Substitutions in a nanobody against a Spirosoma YCII-related protein

The target is a YCII-related domain-containing protein from Spirosoma, possibly a single domain of it: MKYVIHAYDHPASLDRRMAVRPAHLDYVRQLKANGQFILGGALLDPDGQMIGSMLMLELESDEQLRQYLLTDPYIVERVWDRIDVKPFRQADV

The starting nanobody, numbered sequentially rather than by an antibody scheme, is: QVQLVESGGGLVQAGGSLRLSCAASGRTDNIEHMGWFRQAPGKEREFVAVVYFSSEKTDYAHSVKGRFTISRDNAKNTVYLQMNSLKPEDTAVYYCAVGKDIVKYTLKFYWGQGTQVTVSS

All structures and binding changes described here are computational predictions, not experimental observations.

Trial 1. Tyr52Leu replaces a CDR2 tyrosine that packs against Arg66 on a target helix. For binding to the target, the substitution is predicted to be very harmful. The model no longer places the nanobody with confidence, so the new contacts are unknown. A flat aromatic ring can lie along an arginine side chain, and the shorter, branched leucine probably cannot supply that surface. Tyr52 stays.

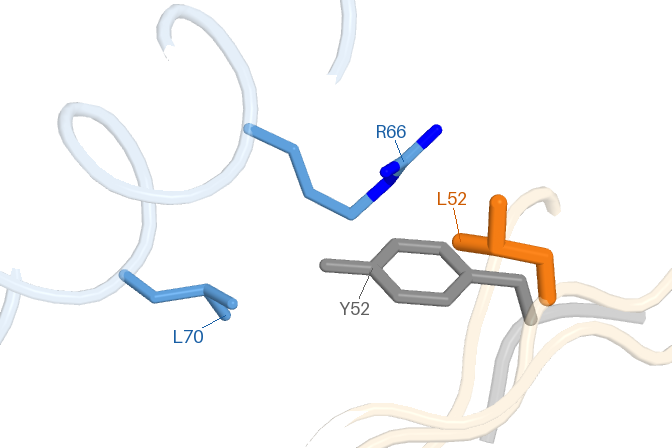
Tyr52Leu beside target Arg66 and Leu70, with the old side chain in gray, the new one in orange and target residues in blue. In every panel, a dashed line is a polar contact in that particular model; some don't hold up in repeat predictions, and the text doesn't count them.

Trial 2. Lys104Pro changes a CDR3 residue that has no consistent contact with the target. For this variant, the modelled interface binds better. Pro104 makes no steady contact either, although the binder's Lys57 gains a salt bridge with target Glu63. Proline restricts the backbone and may steady the neighboring residues 105 to 109, which run along a target strand. The variant becomes the best design so far.

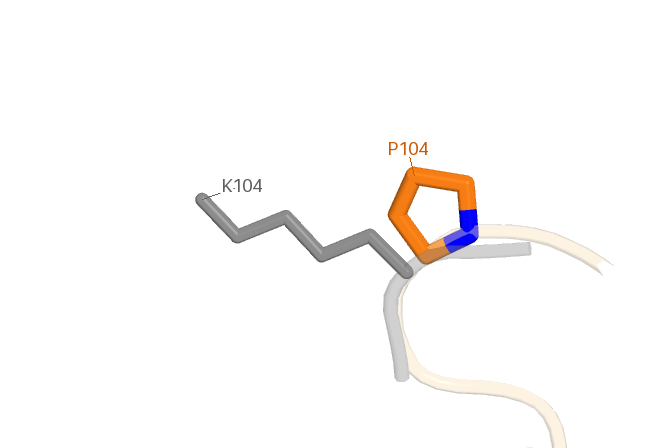
Lys104Pro, with no target residue near enough to be drawn.

Trial 3. Tyr52Leu is tried again, now with Pro104 present, removing the ring that rests on target Arg66. On a quick computational pass, it seems to hurt binding badly. Once more, no reliable arrangement of the complex emerges. Whatever the proline contributes apparently cannot make up for this tyrosine, and the substitution is dropped.

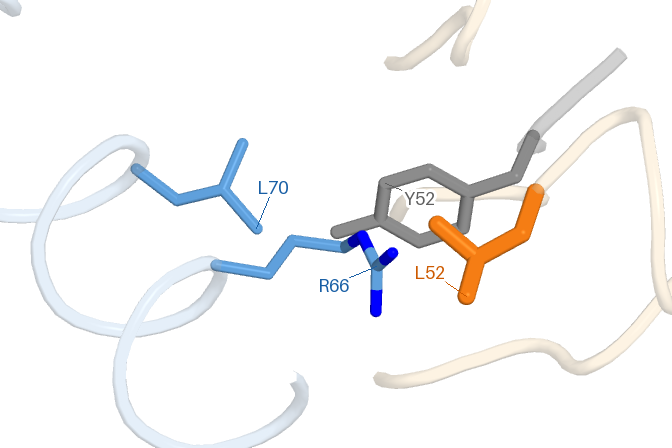
Tyr52Leu near target Arg66 and Leu70.

Trial 4. Gly99Phe puts a large ring at the start of CDR3, where the glycine has no regular target contact. The model expects binding to fall. Phe99 packs against target Ile75, but the binder's Thr106 loses its packing on target Arg82. The added bulk may shift the loop, costing more than the new hydrophobic contact returns. Gly99 is kept.

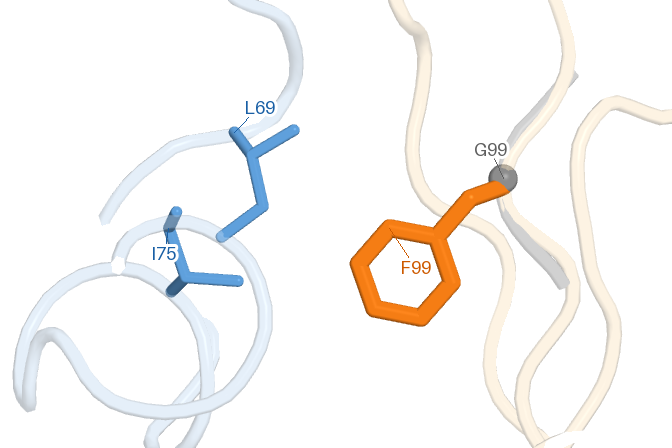
Gly99Phe with target Leu69 and Ile75.

Trial 5. Tyr52Phe and Leu107Tyr are made together. Tyr52 lies against target Arg66, while Leu107 in CDR3 forms a backbone hydrogen bond with target Ile83. In our computational screen, the pair is predicted to weaken binding greatly. Both contacts survive, and Tyr107 adds packing on target Leu65, Leu69 and Val85. However, framework Phe37 loses target Leu70, and the salt bridge from the binder's Lys57 to target Glu63 disappears. These losses suggest a shift in how the nanobody sits, but cannot be assigned to either substitution alone. Neither is kept.

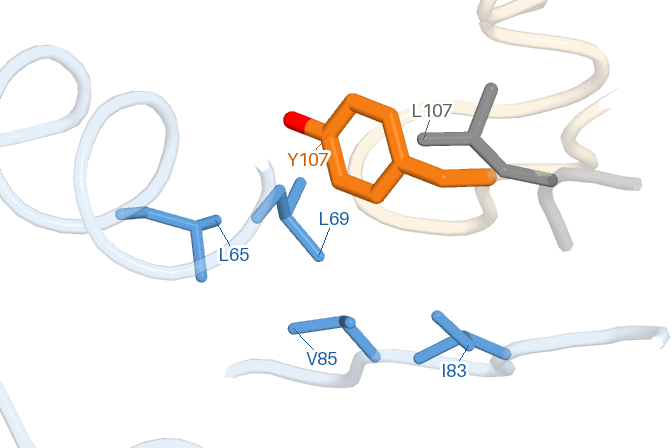
Leu107Tyr among target Leu65, Leu69, Ile83 and Val85.

Trial 6. Leu107Ile exchanges the leucine, whose backbone bonds to target Ile83, for its isomer. For binding to the target, this is predicted to be inconsequential. Ile107 keeps the backbone bond, as might be expected of a similarly sized residue well suited to strands. The binder's Lys57 loses its salt bridge to target Glu63, which suggests that this bridge matters little and does not explain the gain from Pro104. Leu107 remains.

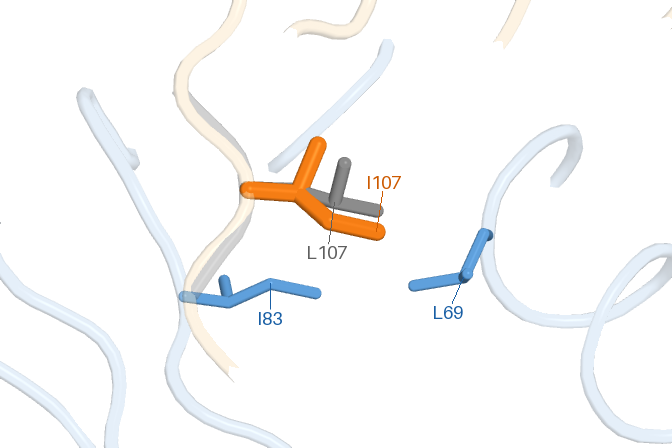
Leu107Ile next to target Leu69 and Ile83.

Trial 7. Leu107Phe places an aromatic ring at the same position, paired through its backbone with target Ile83. For this variant, the computed interface binds worse. Phe107 retains that bond and packs on target Leu69 and Val85, and the binder's Glu32 gains a salt bridge with target Arg66. Meanwhile, the binder's Phe109 loses its backbone hydrogen bond to target Asp81. The ring may disturb the strand pairing in this design, though the contacts alone do not settle the cause. It is not carried forward.

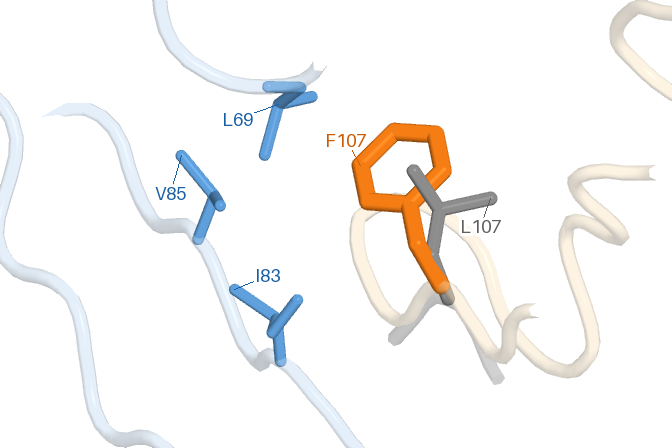
Leu107Phe with target Leu69, Ile83 and Val85.

Trial 8. Tyr105Gly and Phe109Pro alter both ends of the paired stretch of CDR3. Tyr105 makes a backbone hydrogen bond with target Val85 and packs on Lys86; Phe109 makes one with target Asp81 and packs on Ile75 and Ile83. At first pass, the prediction is that the pair severely hurts binding. The model finds no convincing way to dock the variant. Proline lacks a backbone amide hydrogen, glycine is very flexible, and both rings are gone, so either substitution could undo the pairing. Both are discarded.

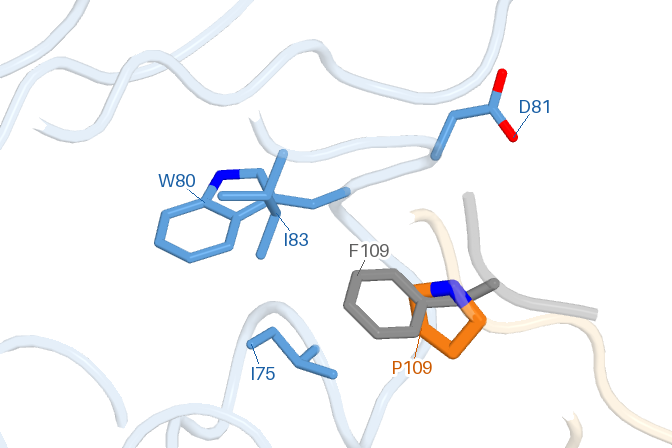
Phe109Pro, with the variant overlaid on the earlier design's pose, near target Ile75, Trp80, Asp81 and Ile83.

Trial 9. Phe109Tyr adds a hydroxyl to the ring that packs on target Ile75 and Ile83, at a position whose backbone bonds to Asp81. The model expects binding to hold. Tyr109 keeps the packing and forms a hydrogen bond to the backbone of target Leu69, but the bond to Asp81 is lost. These changes may roughly cancel, with the ring doing the same job in both versions. The best design so far keeps Phe109.

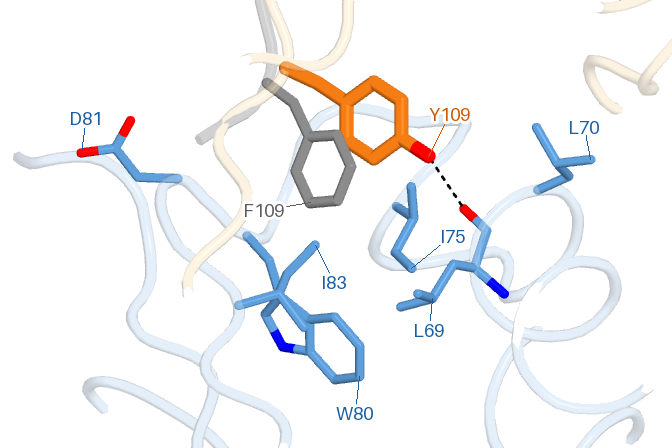
Phe109Tyr surrounded by target Leu69, Leu70, Ile75, Trp80, Asp81 and Ile83.

Trial 10. Glu32Tyr and His33Tyr replace adjacent CDR1 residues, neither of which touches the target consistently. In our screen, the pair is predicted to strengthen binding. Tyr33 packs on target Leu70, Tyr32 only grazes target Arg66 and Leu69, and the binder's Leu107 now packs on Leu69 too. The rings plausibly cover more of the hydrophobic face of this helix, although their separate contributions are unknown. Both join Pro104 in the best design so far.

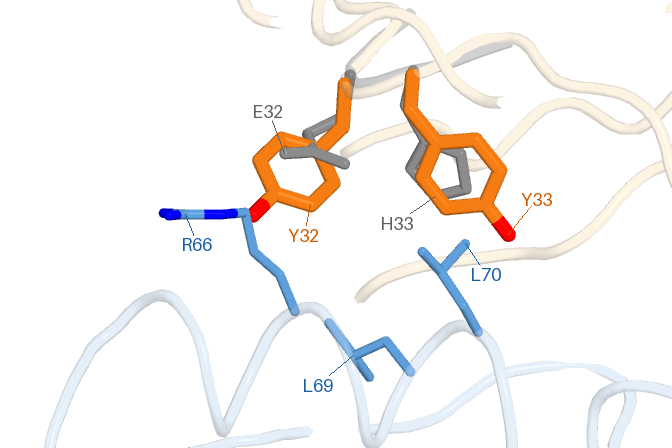
Glu32Tyr and His33Tyr facing target Arg66, Leu69 and Leu70.

Trial 11. Leu107Ile returns in a design where the leucine packs on target Leu69 as well as bonding to Ile83. For predicted binding, the substitution makes little difference. Ile107 preserves the backbone bond but gives up the Leu69 contact, so that particular packing appears dispensable when a comparable hydrophobic side chain is present. Leu107 stays.

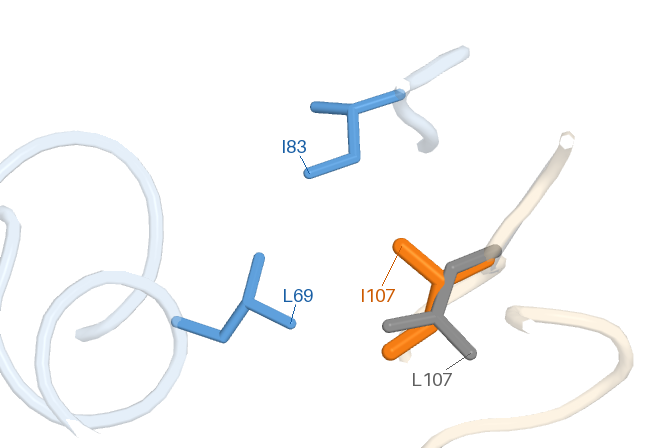
Leu107Ile beside target Leu69 and Ile83.

Trial 12. Asp59Leu and Tyr105Asp are combined. Asp59 in CDR2 forms a hydrogen bond to target Gln67, while Tyr105 pairs with the backbone of target Val85 and packs on Lys86 and Pro87. For this variant, the interface is predicted to bind far worse. The position of the nanobody becomes uncertain. Leucine cannot make the side-chain hydrogen bond, and aspartate favors strands poorly and brings a negative charge near target Asp84. Either could be responsible, and neither is retained.

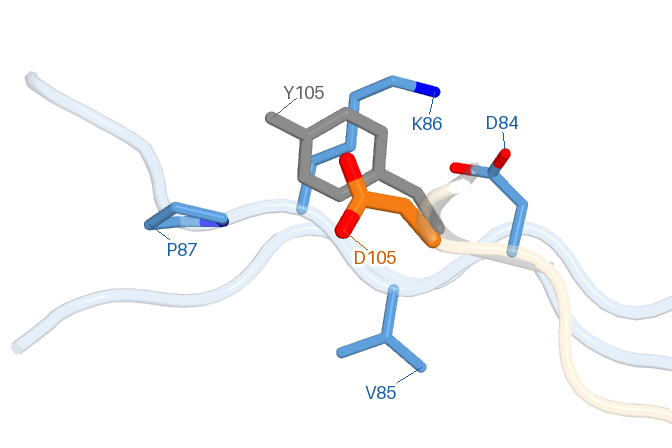
Tyr105Asp, with the variant superimposed on the earlier design's pose, alongside target Asp84, Val85, Lys86 and Pro87.

Trial 13. Lys108Tyr replaces a CDR3 lysine that forms a salt bridge with target Asp81 and packs on Arg82. A quick look at the prediction suggests that it hurts binding sharply. Tyr108 still packs on Arg82, but an uncharged side chain cannot form the salt bridge. With no other contact change apparent, the lost charge pairing is the likeliest cause. Lys108 is kept.

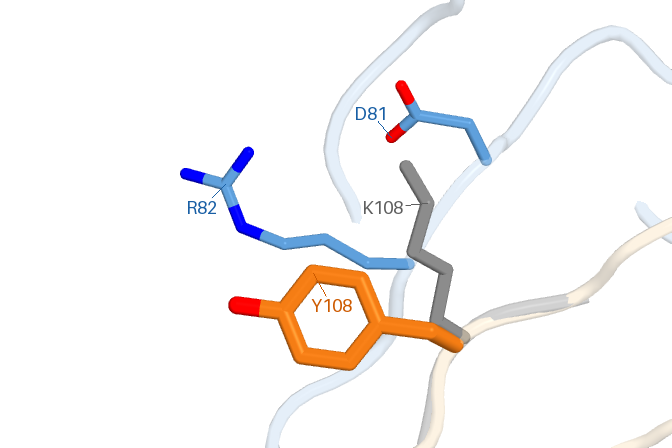
Lys108Tyr opposite target Asp81 and Arg82.

Trial 14. Tyr32Trp and Asp59Tyr enlarge two binder side chains. Tyr32 lightly brushes target Arg66 and Leu69, and Asp59 is hydrogen bonded to target Gln67. The model expects binding to fall steeply. It offers no trustworthy complex from which to read contacts. Either larger ring might crowd the helix. This is also the second heavily penalized pair to remove Asp59, which hints at a role for that residue without isolating it. Both substitutions are dropped.

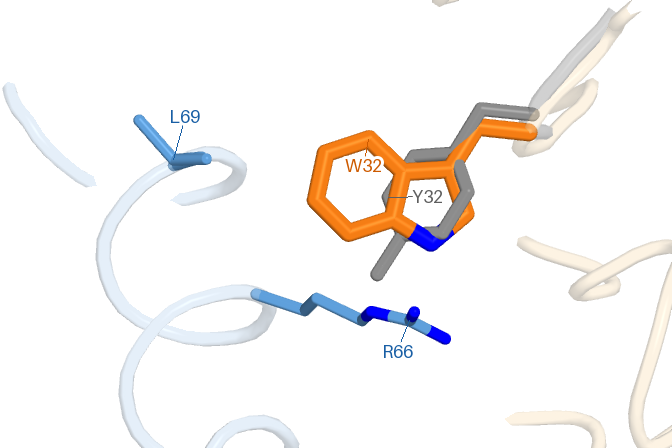
Tyr32Trp near target Arg66 and Leu69.

Trial 15. Tyr52Glu puts a negative charge in place of the ring that packs against target Arg66. In our screen, it is predicted to weaken binding substantially. Glu52 makes only glancing contact with the arginine and forms no salt bridge, and the binder's Thr106 loses its hydrogen bond to target Asp84. Taken with the leucine trials, this suggests that the site needs tyrosine's broad packing surface and that an opposite charge cannot replace it. Tyr52 remains.

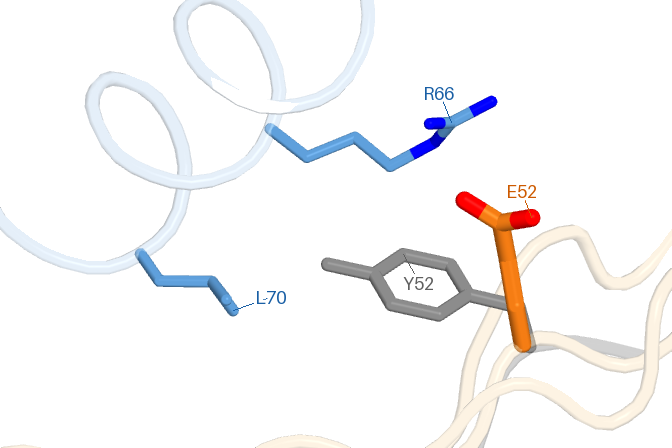
Tyr52Glu with target Arg66 and Leu70.

Trial 16. Leu107Ala cuts back the side chain that packs on target Leu69, at the position paired with Ile83. For binding to the target, this is computed to be highly detrimental. No well-defined complex is predicted. Alanine could still make the backbone bond, so the side chain evidently matters too. Since isoleucine is tolerated, the likely problem is too little hydrophobic bulk to support CDR3 against the target. The substitution is not kept.

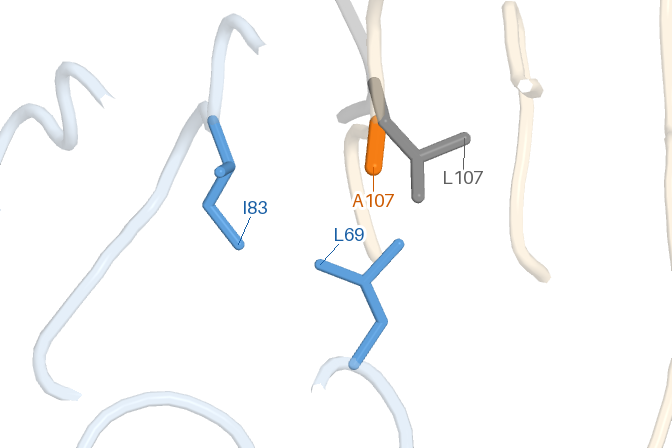
Leu107Ala next to target Leu69 and Ile83.

Trial 17. Tyr105Asn and Leu107Tyr change two strand-pairing residues. Tyr105 bonds to target Val85 and packs on Lys86 and Pro87; Leu107 bonds to target Ile83 and packs on Leu69. For this variant, the modelled interface binds about as well as before. Both backbone bonds persist. Asn105 loses the tyrosine's packing, while Tyr107 contacts target Leu69 and Val85. The binder's Phe109 also reaches Leu69 but loses its bond to target Asp81 and its packing on Arg82. Gains may offset losses here, so the effect of a ring at 107 seems to depend on the surrounding sequence. Neither substitution is adopted.

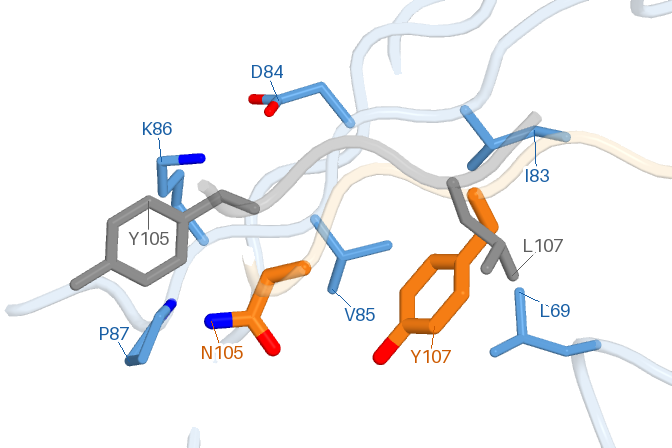
Tyr105Asn and Leu107Tyr along target Leu69, Ile83, Asp84, Val85, Lys86 and Pro87.

Trial 18. Asp101Phe replaces a CDR3 aspartate that has no steady contact with the target. On a quick computational pass, it seems to help binding. Phe101 makes no steady contact either, and the interface contacts do not explain the gain. A change in the loop's preferred shape, or removal of a negative charge, might contribute indirectly. Phe101 enters the best design so far.

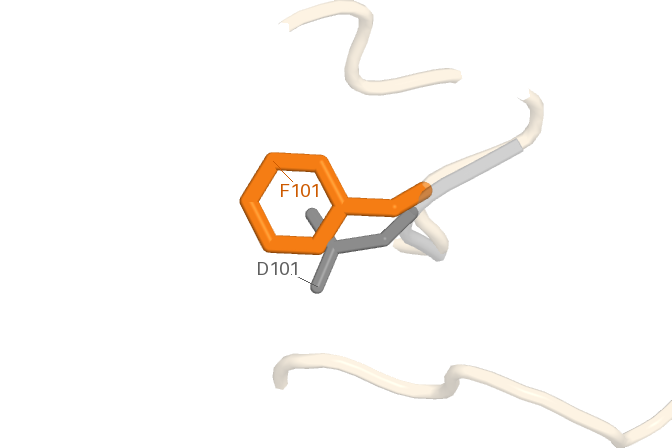
Asp101Phe, with no target residue close enough to be shown.

Trial 19. Gly99Phe is tried again, now alongside Tyr32, Tyr33 and Phe101; the glycine still has no regular target contact. The model expects binding to fall markedly. Phe99 packs on target Leu69 and Ile83, but the binder's Asp59 loses its hydrogen bond to target Gln67, and Phe109 loses both its backbone bond to target Asp81 and its packing on Arg82. As in trial 4, the ring seems to gain contacts by displacing more useful ones. Gly99 stays.

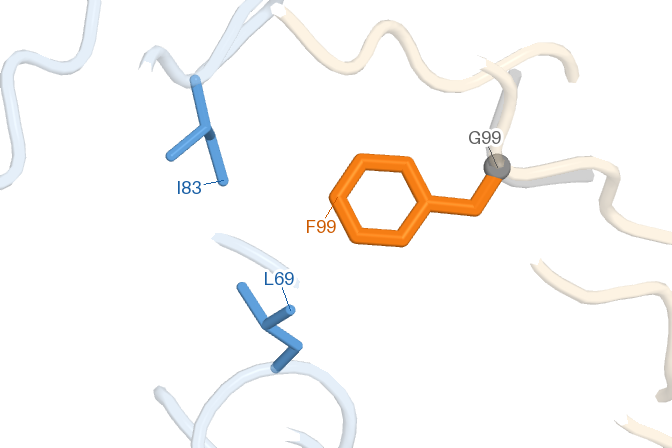
Gly99Phe beside target Leu69 and Ile83.

The best design overall comes from trial 18 and carries Glu32Tyr, His33Tyr, Asp101Phe and Lys104Pro. It is predicted to bind far better than the starting nanobody, with a confidently modelled interface. None of the four new side chains makes a steady target contact in that final model, so their benefit may be largely indirect.

Its sequence is: QVQLVESGGGLVQAGGSLRLSCAASGRTDNIYYMGWFRQAPGKEREFVAVVYFSSEKTDYAHSVKGRFTISRDNAKNTVYLQMNSLKPEDTAVYYCAVGKFIVPYTLKFYWGQGTQVTVSS

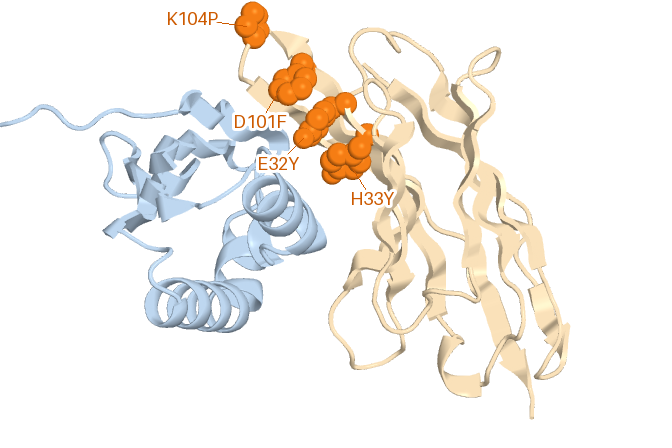
The whole final complex, with the target in pale blue, the binder in pale orange and side chains that differ from the start as orange spheres.

Against this target, the predictions favor a CDR3 that pairs with the exposed strand, with binder positions 105, 107 and 109 bonding through their backbones to target Val85, Ile83 and Asp81. Position 107 suits a medium-sized aliphatic residue, leucine or isoleucine, and 109 accepts phenylalanine or tyrosine against target Ile75 and Ile83. Position 108 favors lysine's positive charge opposite target Asp81. Position 105 tolerates asparagine in place of tyrosine, at least alongside Tyr107.

On the helical surface, the predictions favor binder Tyr52 against target Arg66 and, less certainly, Asp59 against target Gln67. The binder's Phe37, Phe47 and Val50 cover target Leu70, Phe37, Arg45 and Trp111 pack on target Val76, and Thr106 bonds to target Asp84, though none of these residues is varied here. Around this core, the model prefers the tyrosine pair at 32 and 33, phenylalanine at 101 and proline at 104.

The predictions argue against leucine or glutamate at 52, phenylalanine at 99, alanine or phenylalanine at 107, loss of the charge at 108, and glycine at 105 combined with proline at 109. They favor keeping the existing strand pairing and helix packing intact over adding contacts that disturb them.